User: The site I'm looking at on this target poses a two-sided problem. Much of it is a greasy groove between helices, which rewards nonpolar side chains that fit, while its rim carries an arginine, a histidine and some acidic residues, which call for polar or charged partners. The target is a DUF6457 domain-containing protein from Actinomycetes, and the binder is a 63-residue minibinder.
Target sequence: MRGDETEKMAAMNRWLDAVCAELEVDRSVMDANSAALLRLISDVAHGPSRPGAPLTAFLVGLAGASAPGPAAPAVGERIEKVSRLVESWPGAGAPA
Starting binder sequence: IDKKKIASTVVLVTVLGAAKFIEEVKKEKEEGEEDDEEEEEDIKIALEVVKAPIELAKKILEE
How should I read the answers you give?

Expert: As predictions. The structures and the binding outcomes alike are computed, not measured, and only experiments could confirm them. In the starting model, the binder's long helix 1 lies along the groove, with V10, V13, L16 and F21 among its nonpolar contacts. E28 and D42 face the target's R50, and helix 2 adds I45, V49 and P53. Each variant is compared with the parent sequence, the best design so far.

User: Begin in helix 1. What's the combination T9D, T14N, L16T and G17W likely to do to binding?

Expert: Likely diminish it, by a large predicted margin. In the parent sequence, T9 touches the target's A65, T14 touches F58, and L16 packs against M12, S34, L37 and L38. G17 sits close to L37, I41 and A57 with little real contact. The variant has no reliably modelled pose, so its new contacts are unknown. One plausible reason is that three substitutions add polarity or charge along a nonpolar surface while the fourth puts a bulky ring where there was no side chain. The four can't be separated.

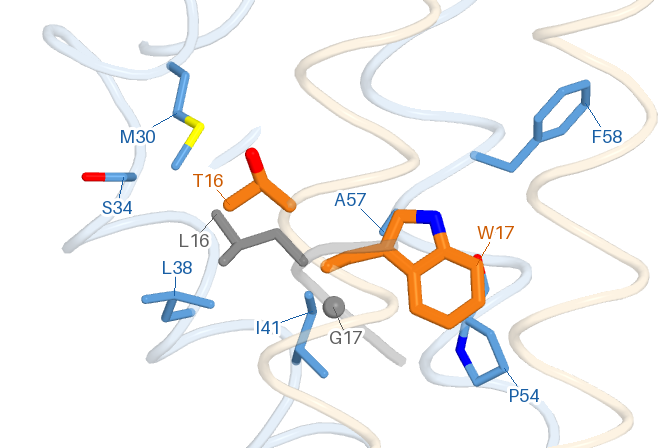
Close-up of L16T and G17W, with the old side chains in gray, the new ones in orange and the target's M30, S34, L38, I41, P54, A57 and F58 in blue. Dashes in these pictures mark polar contacts in a single prediction; the discussion ignores those that don't recur across predictions.

User: The parent sequence stays, then. Say whether K4F, K5R, S8E and F21G together help or hurt the binder's binding to the target.

Expert: They hurt, and the predicted loss is large. F21 fills a pocket formed by the target's A45, R50, A53 and P54, and glycine has no side chain to fill it. Nearer the start of the helix, K5 and S8 rest on V25, S8 also reaches L23, and K4 is just within reach of both. The loss of the phenylalanine probably matters, but the model can't place this variant with confidence, and no single substitution can be blamed.

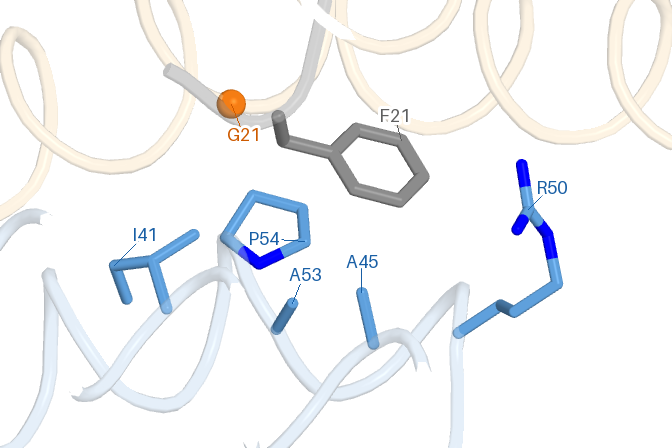
Close-up of F21G laid onto the earlier design's pose, near the target's I41, A45, R50, A53 and P54.

User: Still from the same parent sequence: is the set K5L, V13A, E24M and E28L tolerated without loss of affinity?

Expert: No, much of the affinity is predicted to be lost. V13 packs against the target's L37, G61 and V75, and alanine offers less surface there. E24 lies against H46, while E28 hydrogen-bonds to H46 and forms a salt bridge with R50. Leucine at 28 can do neither, so lost charge pairing is a likely contributor. With no trustworthy pose for the variant, the share of each substitution stays open.

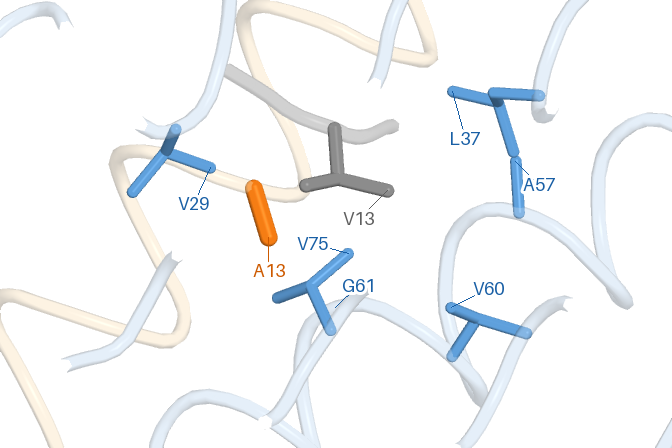
Close-up of V13A laid onto the earlier design's pose, near the target's V29, L37, A57, V60, G61 and V75.

User: The parent sequence is unchanged, so V13 and G17 are both still there. Would V13T with G17V push the affinity of the binder up or down?

Expert: Down, and steeply, according to the prediction. Threonine is close to valine in size but brings a hydroxyl group to the nonpolar patch around the target's L37, G61 and V75. Valine at 17 adds bulk to a tight spot near L37, I41 and A57. Either could be harmful, but they were changed together and the resulting pose is uncertain.

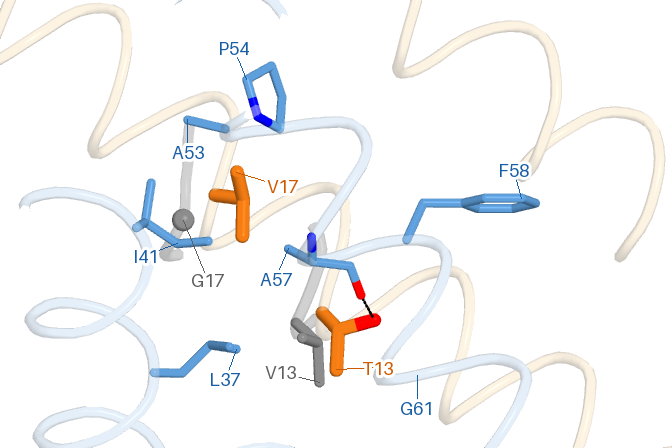
Close-up of V13T and G17V, near the target's L37, I41, A53, P54, A57, F58 and G61.

User: Now a single change to the parent sequence, further along helix 1. What's V25K likely to do to binding?

Expert: Likely diminish it, again by a wide predicted margin. V25 makes only slight contact with the target's R50. Lysine puts a second positive charge beside that arginine, and repulsion is a reasonable explanation. The variant's own contacts can't be read, because its modelled pose is not dependable.

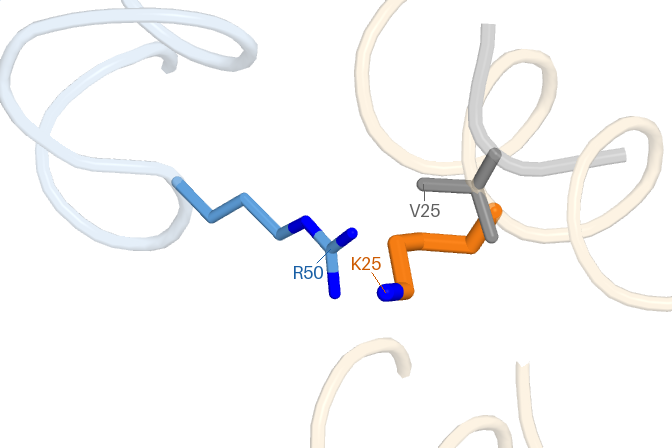
Close-up of V25K beside the target's R50.

User: T14 faces F58, an aromatic residue of the target. Keeping the parent sequence otherwise, say whether T14L hurts or helps the binder's binding.

Expert: It hurts, with a large predicted drop. That may surprise you, since leucine is greasier than threonine and F58 is nonpolar. Leucine is also bulkier, so crowding is possible, but the known contacts don't settle it and the variant has no firm pose. A nonpolar neighbor doesn't guarantee room for a larger nonpolar side chain.

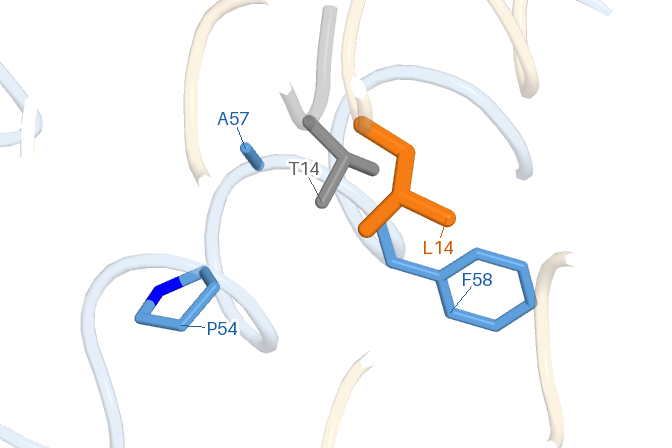
Close-up of T14L, near the target's P54, A57 and F58.

User: The parent sequence carries on with T14. Is K20Q, also in helix 1, tolerated without loss of affinity?

Expert: Yes, it is tolerated, with predicted affinity about unchanged. K20 lies against the target's L38 and I41, and Q20 keeps both contacts. The positive charge seems to matter little here, probably because both neighbors are uncharged and either side chain is long enough to cover them. With no gain, K20 stays in the parent sequence.

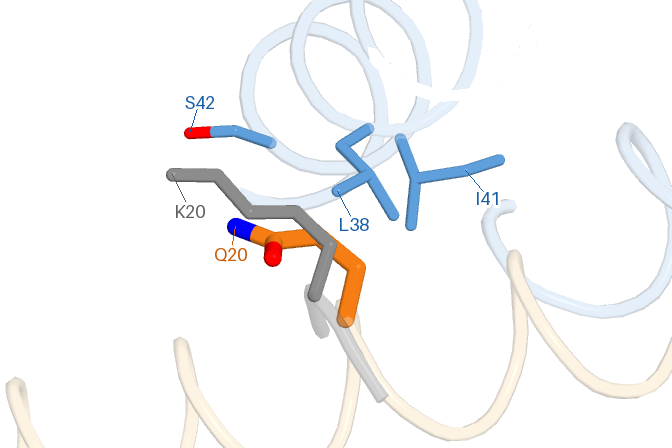
Close-up of K20Q, near the target's L38, I41 and S42.

User: I'd welcome your opinion on A18T together with P53W. Up or down for the affinity?

Expert: Down, by a plain but not extreme predicted margin. A18, in helix 1, just reaches the target's P54. P53, in helix 2, packs on F58. Tryptophan is far larger than proline, so it may not fit against F58 without shifting the helix. The variant's placement is unclear, though, and A18T may share the blame.

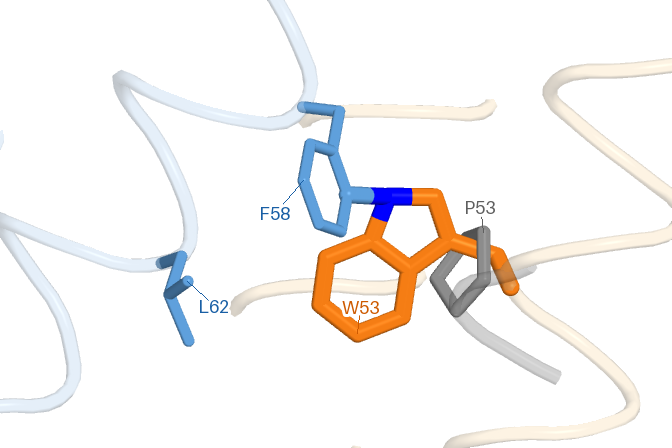
Close-up of P53W, near the target's F58 and L62.

User: Staying in helix 2 of the same parent sequence, what's V49M likely to do to binding?

Expert: Likely diminish it, to a clear but moderate degree in the prediction. V49 packs on the target's P54 and L55. Methionine is also nonpolar, so polarity isn't the issue. Its longer, more flexible side chain may suit this spot less well than compact valine. That is only an inference, as the variant's pose is not confidently modelled.

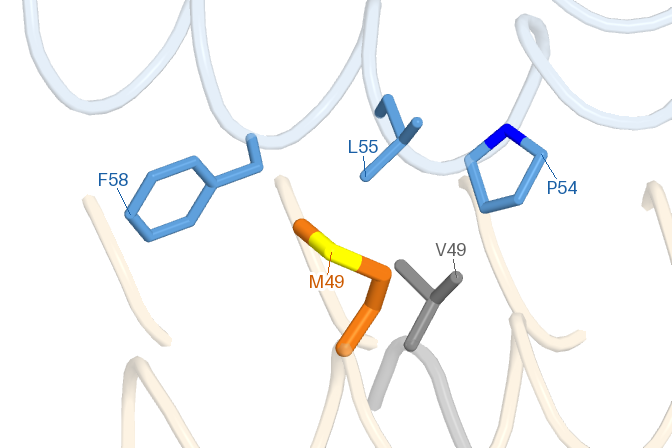
Close-up of V49M, near the target's P54, L55 and F58.

User: One turn earlier in helix 2 is I45. Does I45V help or hurt the binder's binding to the target?

Expert: Neither, as far as the prediction shows. I45 packs on the target's P51, and V45 does the same. The two side chains differ by a single carbon and are both nonpolar, which fits the flat result. Elsewhere, the binder's V13 picks up a contact with A57, without a visible benefit overall. The parent sequence keeps I45.

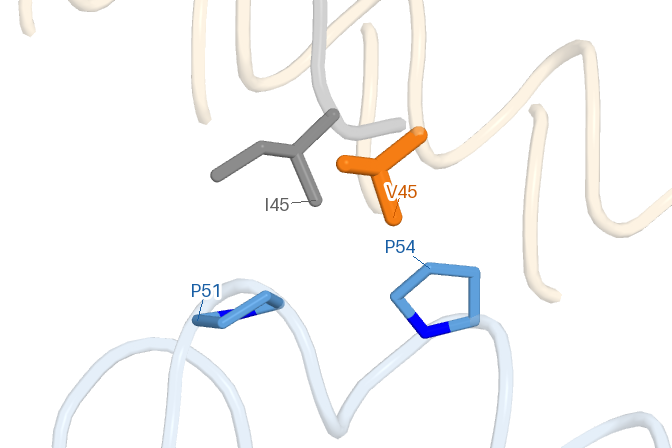
Close-up of I45V, near the target's P51 and P54.

User: Back to the charged rim. Is E28D tolerated without loss of affinity?

Expert: Yes, and predicted affinity even improves, by a clear step. Like E28, D28 hydrogen-bonds to the target's H46 and forms a salt bridge with R50, so the negative charge is kept on a shorter side chain. Also, the binder's E23 no longer sits close to the target's E5, a like-charged pair, which may help a little. The listed contacts don't fully explain the gain. D28 joins the parent sequence.

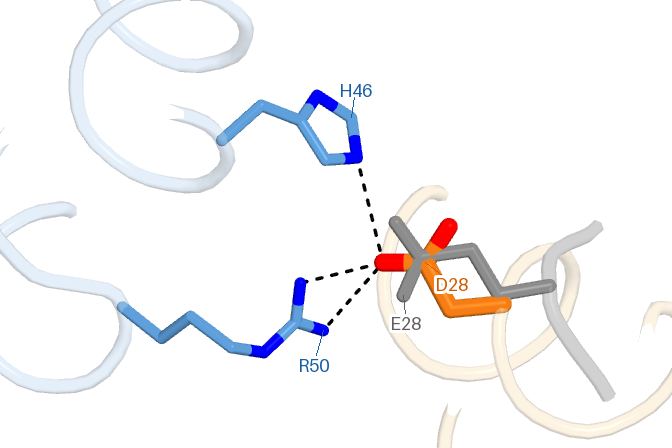
Close-up of E28D, near the target's H46 and R50.

User: With D28 in place, would V15L push the affinity of the binder up or down?

Expert: Neither direction, it seems from the prediction. V15 is in helix 1 but has no steady contact with the target, and L15 has none either. Exchanging one nonpolar residue for another away from the interface gives little reason to expect a change. V15 stays.

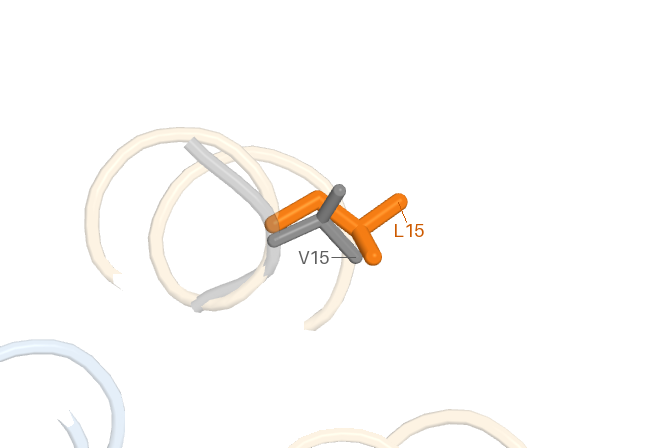
Close-up of V15L, where no target residue is close enough to be drawn.

User: Now two substitutions in helix 2 of the D28 parent sequence. What's D42Y with P53A likely to do to binding?

Expert: Likely enhance it, by a large predicted margin. D42 forms a salt bridge with the target's R50. Y42 gives that up but packs on both R50 and P51, and a broad aromatic ring can be a good partner for an arginine and a proline. A53 still packs on F58, as P53 did. Alanine also suits a helix better than proline, so either substitution could be contributing, and the pair doesn't show which matters more. Both enter the parent sequence.

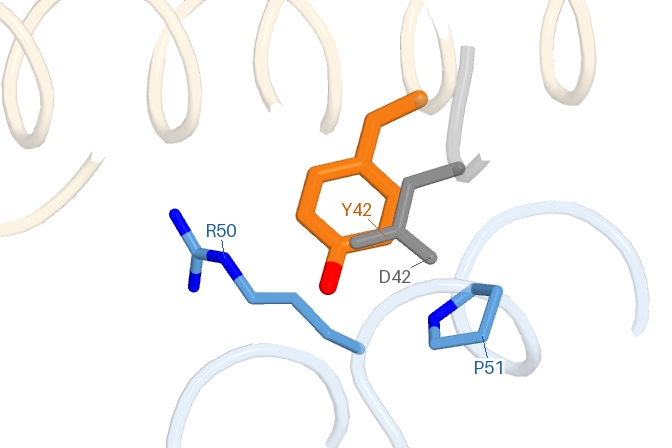
Close-up of D42Y, near the target's R50 and P51.

User: On that new parent sequence, say whether I1S, I6K, V10I and A18V together hurt or help the binder's binding.

Expert: They help, with a clear predicted gain. I10 keeps the target's F58 and L62 and adds A65, while V18 now packs on P54, which A18 only just reached. K6 still rests on A65, and residue 1 touches nothing steadily before or after. The added nonpolar contact from I10 and V18 is a likely reason, though the credit can't be divided among the four. Some contacts disappear, S8 with V25 and L12 with C20. All four substitutions are carried forward.

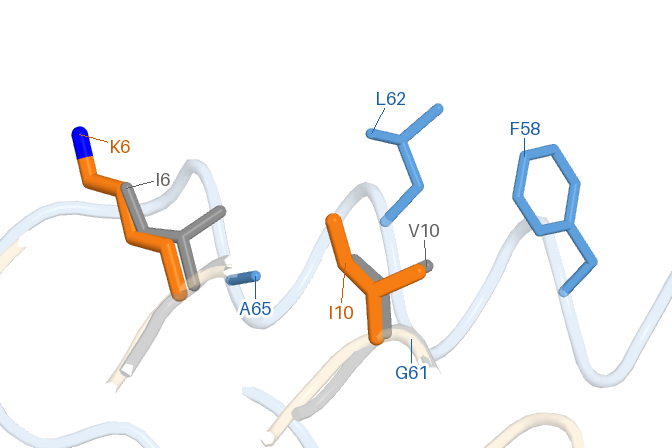
Close-up of V10I and I6K, near the target's F58, G61, L62 and A65.

User: Taking that as the parent sequence, is the set T9S, F21Y, E34G and Y42D tolerated without loss of affinity?

Expert: No, a great deal of affinity is predicted to be lost. Y21 keeps its contacts with the target's A45, R50, A53 and P54 and even gains a hydrogen bond to the backbone of R50. S9 holds on to A65 but loses V29. In the loop, G34 has no side chain to replace E34's salt bridge with R50, and D42 regains a salt bridge there but gives up tyrosine's packing on R50 and P51. The weaker hold around R50 is a probable cause, but no single substitution is isolated.

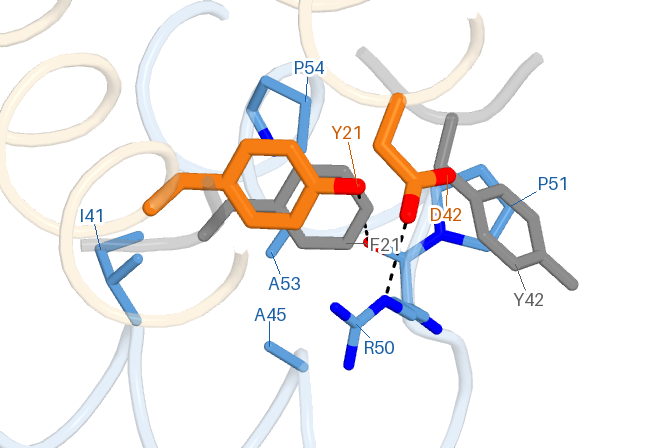
Close-up of F21Y and Y42D, near the target's I41, A45, R50, P51, A53 and P54.

User: So E34 and Y42 remain. Next to E34 in the loop is D35. Would D35S push the affinity up or down?

Expert: Neither way, by the prediction. Neither D35 nor S35 has a steady contact with the target, so losing this negative charge appears to cost nothing. The parent sequence keeps D35.

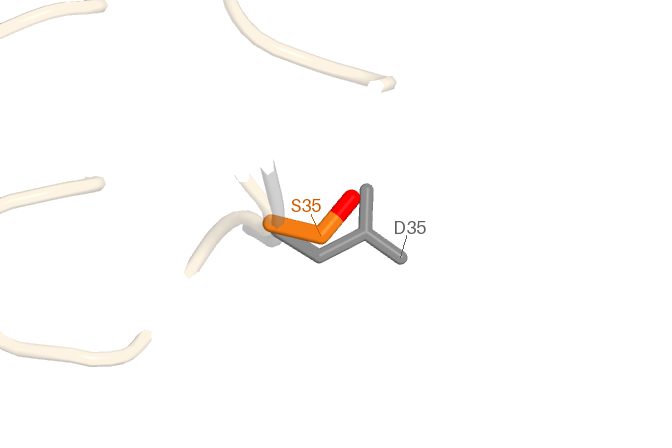
Close-up of D35S, where no target residue is close enough to be drawn.

User: Which design comes out best overall, and what does it change?

Expert: The parent sequence as it now stands, carrying E28D, D42Y, P53A, I1S, I6K, V10I and A18V. It is predicted to bind far better than the starting design.
Best design sequence: SDKKKKASTIVLVTVLGVAKFIEEVKKDKEEGEEDDEEEEEYIKIALEVVKAAIELAKKILEE

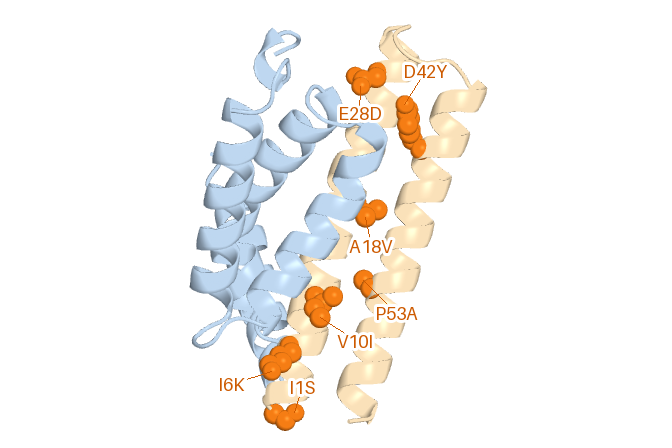
The whole final complex, with the target in pale blue, the binder in pale orange and the side chains that differ from the start as orange spheres.

User: What does this target want from a binder, then?

Expert: The predictions favor a nonpolar stripe along helix 1, with charged and aromatic groups around R50. At binder position 10, isoleucine reaches the target's F58, L62 and A65. Position 13 seems to want valine, since alanine and threonine both appeared in much weaker combinations. Leucine at 16 and phenylalanine at 21 fill nonpolar pockets, though their replacements were never tested alone.

Around the target's R50 and H46, keep an acid at 28, where aspartate is favored over glutamate, and probably keep E34. Tyrosine at 42 looks better than aspartate, although it was always changed alongside other residues. In helix 2, valine suits position 49 better than methionine, and a small alanine at 53 sits well against F58.

What to avoid is clearest from the single substitutions: lysine at 25, beside R50, and leucine at 14, despite its nonpolar neighbor. Bulk at 17 is suspect too, but less certain, because it was tried only in combinations. Positions 20 and 45 accept a similar side chain, and 15 and 35, away from the target, tolerated the changes tried, so they offer freedom more than affinity.